The target was a DUF2795 domain-containing protein from Intrasporangiaceae.

Target sequence: MTDEEVRRMTMVHPAPGTTGDRADGSLAADLADLRLVLADQSFPARQDDLIAACLGRGTPSRLCCRLAKLSREAVYDDLGQVLADVEAAALATG

Starting nanobody, numbered sequentially along the chain: DVQLQASGGGSVQAGGSLRLSCVASQNISSFLSMGWYRQVPGSQRERVALIYDDSPSYAGSVEGRFTISRDNAKNSIYLQMNNLKPEDSAVYYCRALDEEIYWGQGTQVTVSS

Here is the predicted structure of the unmutated complex.
Amino acid sequence: MTDEEVRRMTMVHPAPGTTGDRADGSLAADLADLRLVLADQSFPARQDDLIAACLGRGTPSRLCCRLAKLSREAVYDDLGQVLADVEAAALATG
Amino acid sequence: DVQLQASGGGSVQAGGSLRLSCVASQNISSFLSMGWYRQVPGSQRERVALIYDDSPSYAGSVEGRFTISRDNAKNSIYLQMNNLKPEDSAVYYCRALDEEIYWGQGTQVTVSS
Repeated sequence: MTDEEVRRMTMVHPAPGTTGDRADGSLAADLADLRLVLADQSFPARQDDLIAACLGRGTPSRLCCRLAKLSREAVYDDLGQVLADVEAAALATG
Repeated sequence: DVQLQASGGGSVQAGGSLRLSCVASQNISSFLSMGWYRQVPGSQRERVALIYDDSPSYAGSVEGRFTISRDNAKNSIYLQMNNLKPEDSAVYYCRALDEEIYWGQGTQVTVSS
């Protein structure tokens, strides 16, 4: 089966609302936005603390979705650790 | 366009040390973060060490053995790799982040038992 035949046969995209979540083009912007949104966050912090801060500021749901992919059990000592894990989760699914 | 030049790779015996360097073509203080990824053929790139605002973060497999550092005056970051193990063998890539992600050329690290 050729690549053209495969392309022609299947055009199924992920559900709407997931298409841009893992795009590398938006990851850098999302990391920059999270840095600003969480600039005053107290540490140590867990995922729930970070999501609450994000929701409390009325941020786009895409940013909260990035945080939702973090481990519920991780305890972060600073914002840099949070951003590094957000990036790692995005690139691992790539 | 941002250029990243990685160097310092090589062959070393298990337990040895290497230091990787990455020089940027522009002022690195303008990046949100810089860091190192590594890749073994047939696998995806994995995070090794990143710096966001002078806050380092490490993969669990290298924590305590590797140290990332930044020298803004030299537009460089470094990765000091101590107590190297055969499983650390990979191509190491420098990465910089602002509104886009920039990748350097890889530098090969080979650790023999």

All structures and outcomes described here came from computation, and none was measured in an experiment.

The first candidate carried L32K in the binder's CDR1 and was predicted to bind more weakly than the starting design. L32 had rested against the target's L31, A32 and R35, whereas the lysine variant could not be placed reliably on the target. A positive charge probably suited neither the nonpolar part of this helical patch nor the neighboring arginine. The starting sequence remained the working design.

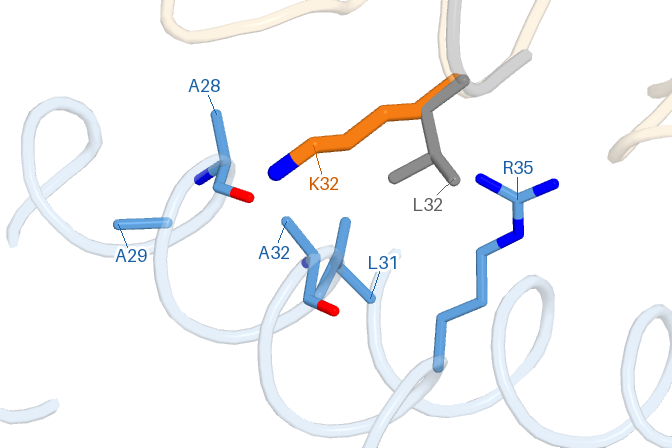
L32K laid onto the earlier pose near target L31, A32 and R35, with the old side chain in gray, the new one in orange and target residues in blue. Dashes in these pictures mark polar contacts in a single prediction; a bond that most other predictions lack is treated as absent in the text.

With L50K in CDR2, computed binding went down. The binder's leucine had lain against target A84, whose methyl group offered a small nonpolar surface and nothing to pair with a charge. The variant's position was uncertain, but lysine plausibly fitted that surface less well. L50 was kept.

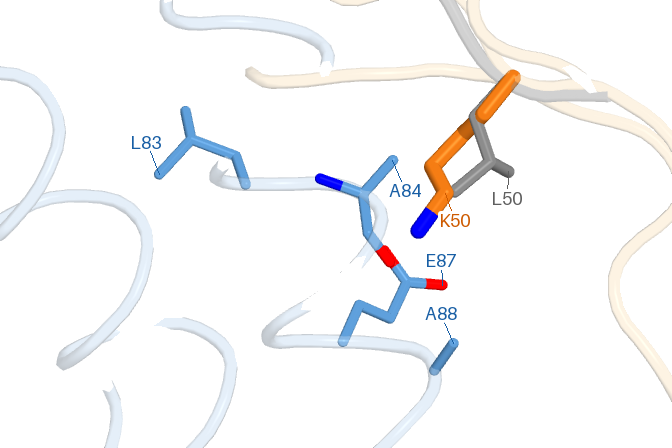
L50K superimposed on the earlier pose, with target L83, A84, E87 and A88.

Y52E and S55F were tried together in CDR2, and predicted binding was reduced. The binder's Y52 had done two jobs, covering target G80, L83 and A84 and hydrogen bonding to E87, while its S55 had hydrogen bonded to target D78. No dependable arrangement emerged for the variant. Glutamate would have removed the ring and brought a negative charge toward E87, and phenylalanine had no hydroxyl for D78. Either could have been responsible, and neither was kept.

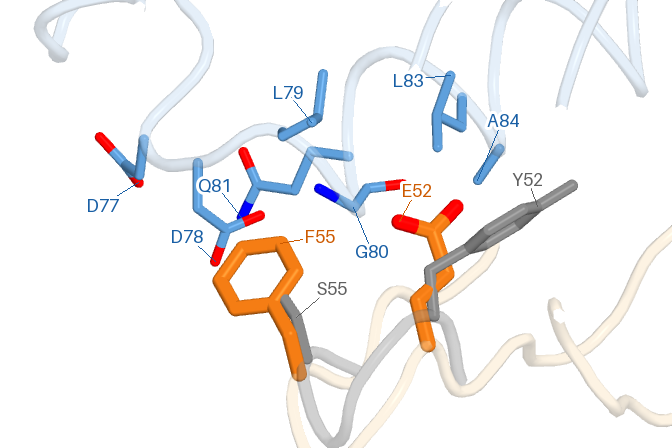
Y52E and S55F placed on the earlier pose, near target D78, G80, L83 and A84.

Another pair at the same positions, Y52K and S55L, was predicted to bind more weakly than the working design. Lysine might in principle have paired with the target's acidic residues, but the modelled complex was too uncertain to show this. Both pairs had given up the aromatic ring at 52 and the hydroxyl at 55, so their separate costs could not be told apart. Y52 and S55 stayed.

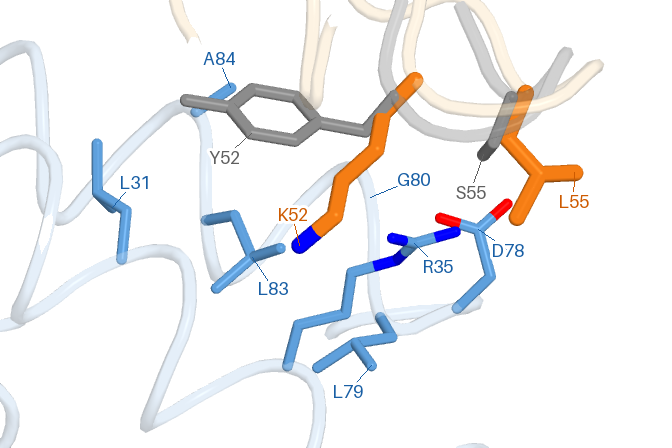
Y52K and S55L overlaid on the earlier pose, with target D78, G80, L83 and A84.

Computed binding also went down with D53K in CDR2. The binder's aspartate had formed a salt bridge with target R35. Reversing its charge presumably turned an attraction into a repulsion, although the variant had no well-defined placement in which to check this. The edit was dropped.

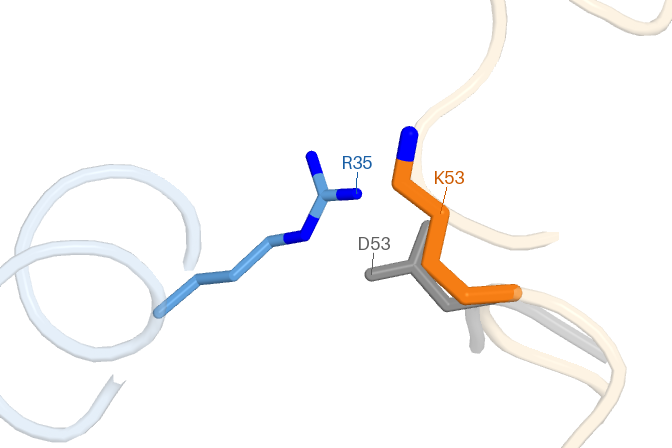
D53K set onto the earlier pose beside target R35.

The candidate with L50Y had reduced predicted binding and no trustworthy modelled position. Tyrosine could offer nonpolar surface to target A84, as leucine had, but it was larger, more rigid and tipped with a hydroxyl. Taken with L50K, this suggested that the spot preferred a compact, wholly nonpolar side chain. Leucine again stayed.

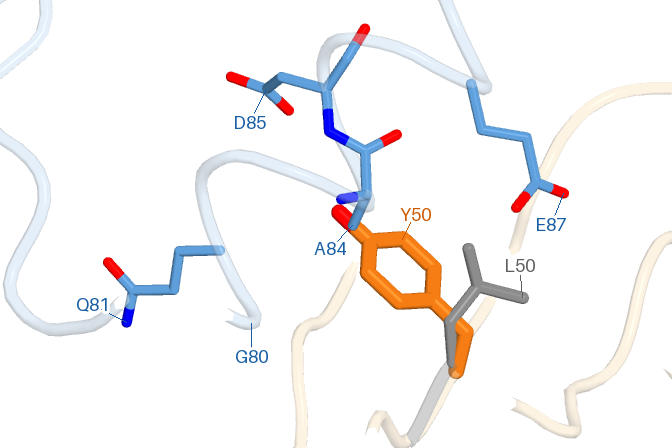
L50Y laid onto the earlier pose, with target G80, Q81, A84, D85 and E87.

L32Y was predicted to bind more weakly, and the working design kept its leucine. Where L32 had fitted against target L31, A32 and R35, the contacts of tyrosine could not be established. As with lysine, a longer side chain with a polar end may have matched this stretch of helix poorly.

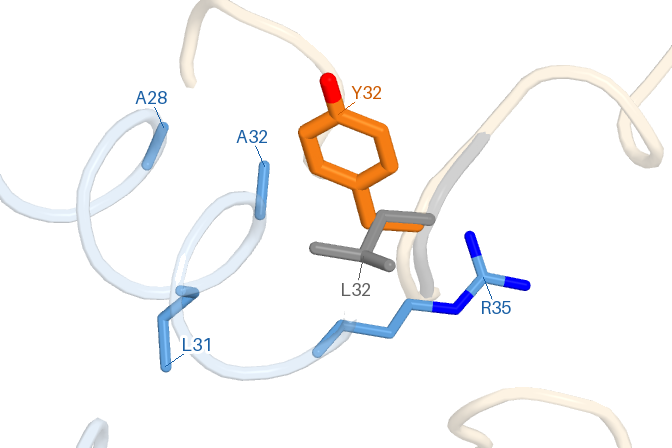
L32Y superimposed on the earlier pose, near target A28, L31, A32 and R35.

With D98L in CDR3, predicted binding was improved. Both the aspartate and the leucine only grazed target A28, so direct contact did not explain the gain. The binder did shift, however, bringing its framework residue R47 against target A88 and its CDR3 residue I101 against target L91. The benefit may have come indirectly, through this new seating or the removal of a charge. D98L entered the working design.

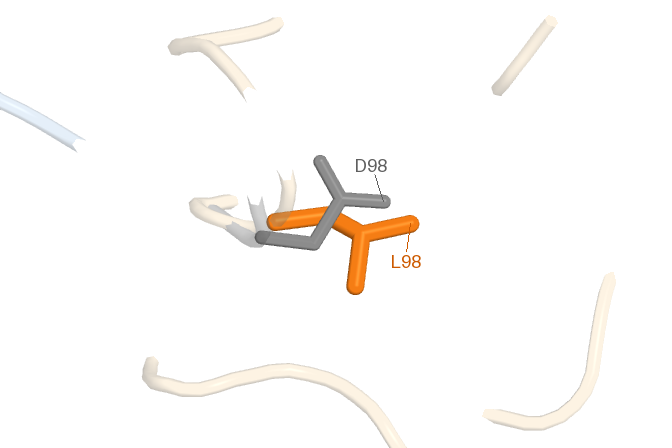
D98L in close-up, with no target residue near enough to be drawn.

Computed binding went down sharply with I101Q. In the working design, I101 had just acquired a hydrophobic contact with target L91, and with glutamine the binder's location became uncertain. A polar amide was probably a poor substitute against a leucine, or it disturbed the way CDR3 sat. Isoleucine was retained.

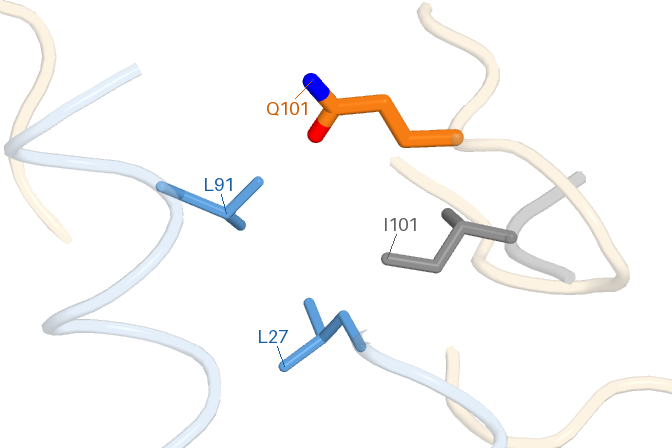
I101Q shown with target L27 and L91.

S55K left predicted binding essentially unchanged. Serine's hydrogen bond to target D78 gave way to simple contact between the lysine and D78, with no salt bridge despite their opposite charges. The binder moved, so that its Y37 leaned on target E87 and its R47 on A84, while its L32 lost target L31 and its I101 lost L91. These changes may have roughly cancelled. The serine hydroxyl thus appeared dispensable in this setting, but the working design kept it.

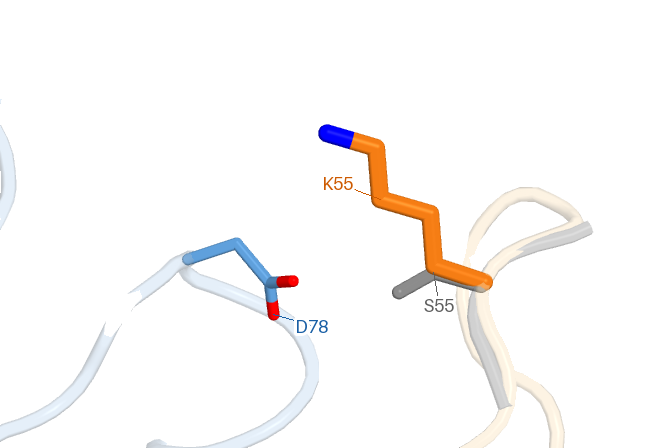
S55K beside target D78, with the old binder laid onto the new pose.

The next candidate, S33V in CDR1, was predicted to bind much more weakly. The binder's S33 had made only glancing contact with target E87, and the valine variant gave no credible complex, so the contacts did not account for so large a loss. A branched, nonpolar side chain might have crowded the area around E87 or altered the loop. S33 remained.

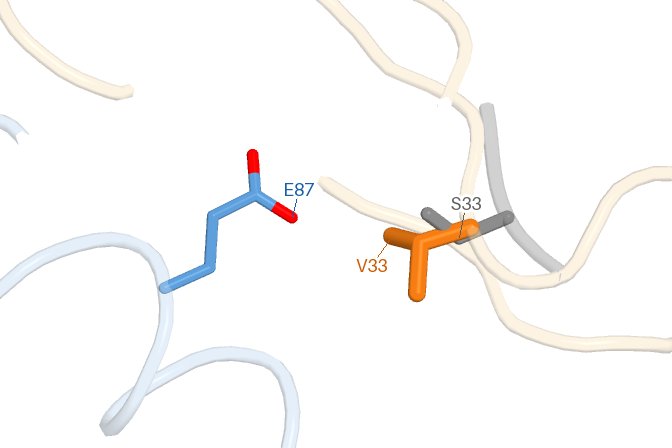
S33V placed on the earlier pose next to target E87.

Predicted binding was greatly reduced by L32D. Aspartate might have seemed a natural partner for target R35, but it lacked the nonpolar surface that leucine had laid against L31, A32 and R35, and the variant could not be positioned with any certainty. The loss of that surface probably outweighed any attraction between the charges. The edit was not carried forward.

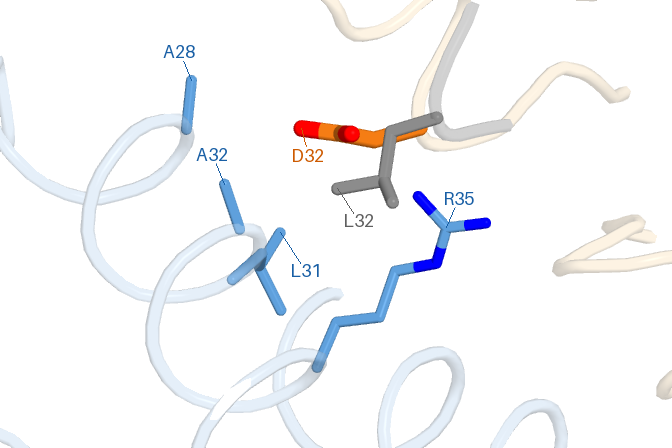
L32D overlaid on the earlier pose, with target A28, L31, A32 and R35.

L97I in CDR3 sent computed binding up by a large margin. Leucine had touched target A28 and L31, whereas isoleucine kept A28 and exchanged L31 for E87. The binder's Y37 also settled against E87, and its I101 lost contact with target L91. Because leucine and isoleucine are isomers, the gain pointed to shape: branching closer to the backbone may have fitted better between the two target helices. L97I joined D98L in the working design.

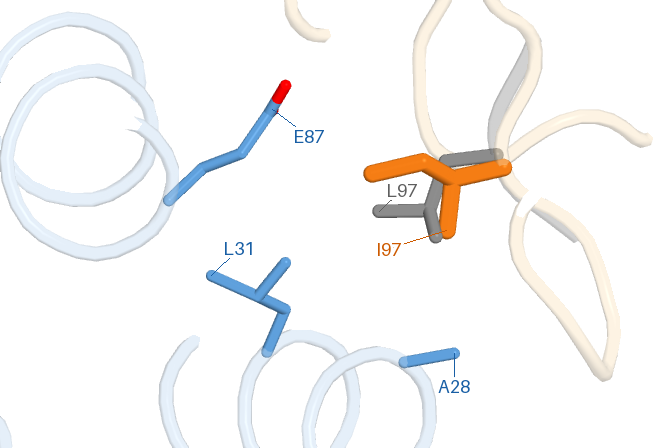
L97I shown with target A28, L31 and E87.

L32D was then tried on this new background and was predicted to bind far more weakly. This time its contacts could be read. The binder shifted, and leucine's contacts with target L31 and A32 were replaced by a backbone hydrogen bond with R35, without a salt bridge. This supported the inference that position 32 needed nonpolar packing more than a charge to match the arginine. L32 stayed.

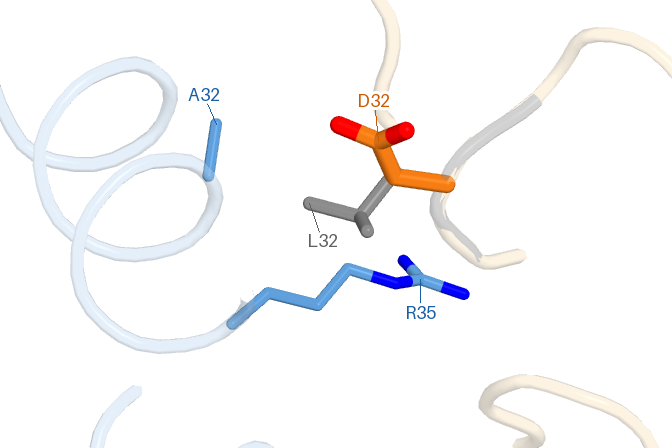
L32D near target A32 and R35, with the old binder superimposed on the new pose.

A candidate combining P56K and S57N in CDR2 was predicted to bind more tightly. P56 had made no lasting contact with the target, and S57 had only brushed target A84. Afterward, K56 formed a backbone hydrogen bond with target Q81, while N57 hydrogen bonded to Q81 and nestled against both Q81 and A84. Elsewhere, the binder's Q44 and R47 gained hydrogen bonds to the target backbone at G94 and A84 respectively, and its S55 came against G80. Asparagine's amide was a good chemical match for glutamine, and removing proline may have freed the backbone, but neither edit was tested alone. Both passed into the working design.

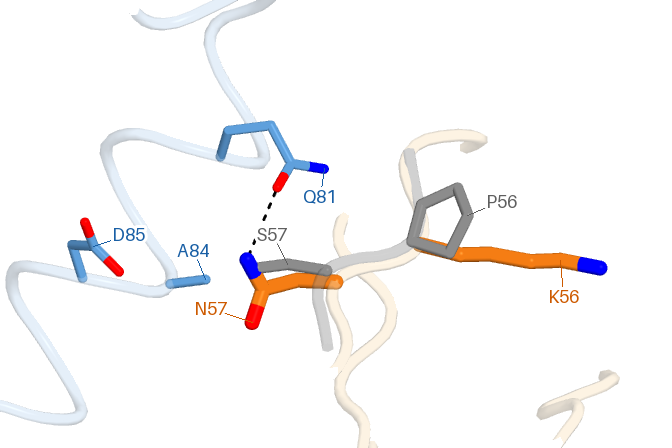
P56K and S57N shown with target Q81, A84 and D85.

With E100Q in CDR3, predicted binding was about the same. Glutamate had skimmed target A28, and glutamine skimmed G25 and A28, while the binder's Q44 lost its hydrogen bond to the backbone of target G94. The charge at this peripheral position seemed to matter little, and E100 was kept.

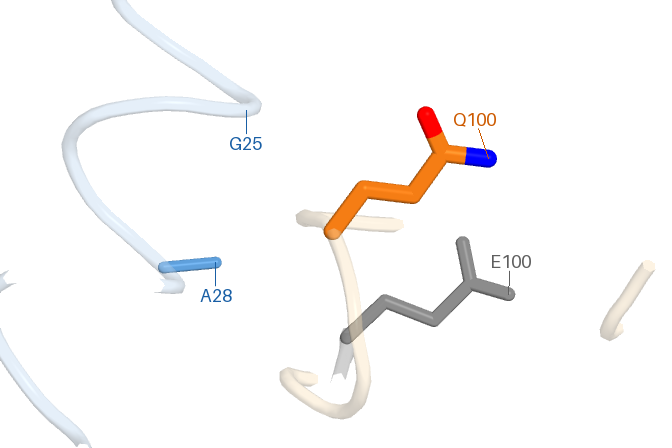
E100Q shown with target G25 and A28.

The best design overall carried P56K, S57N, L97I and D98L. It was predicted to bind much more tightly than the starting nanobody, and its interface was modelled with confidence.

Final sequence: DVQLQASGGGSVQAGGSLRLSCVASQNISSFLSMGWYRQVPGSQRERVALIYDDSKNYAGSVEGRFTISRDNAKNSIYLQMNNLKPEDSAVYYCRAILEEIYWGQGTQVTVSS

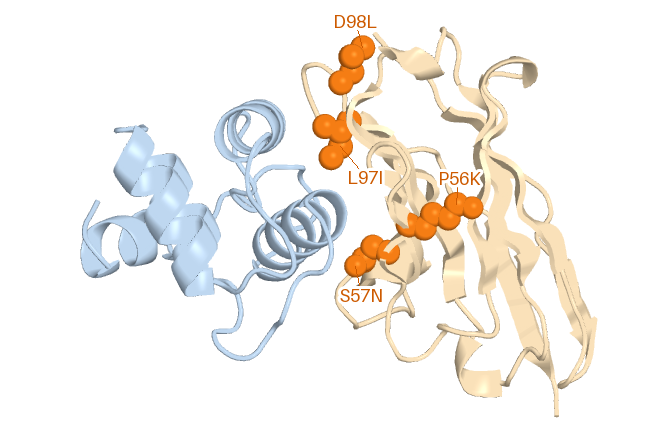
The whole final complex, with the target in pale blue, the binder in pale orange and the side chains that differ from the start as orange spheres.

Against this target, the predictions favored a binder that spanned two helices, with aliphatic side chains on their nonpolar patches and polar partners for their charged and amide groups. On the helix running through L27 to R35, that meant leucine at binder position 32 for target L31 and A32, aspartate at 53 for R35, and isoleucine at 101, which finally lay against L27. Isoleucine at 97, reaching from target A28 to E87 on the other helix, gave the largest predicted gain.

Along that second helix, the favored design placed L50 on target A84 and Y52 across G80, L83 and A84, with K56 and N57 together engaging Q81. The binder's Y37, Y52 and R95 supplied hydrogen bonds or a salt bridge to E87. Its R47 paired with D85, its W103 covered L91 and its Q44 reached the backbone of A92 and G94, although these three residues, like Y37 and R95, were never varied. Leucine was preferred over aspartate at 98, apparently for indirect reasons, while lysine at 55 and glutamine at 100 were tolerated.

The predictions disfavored charged residues or tyrosine at 32, lysine or tyrosine at 50, a positive charge at 53, valine at 33, glutamine at 101, and replacing Y52 and S55 together in either of the ways tried.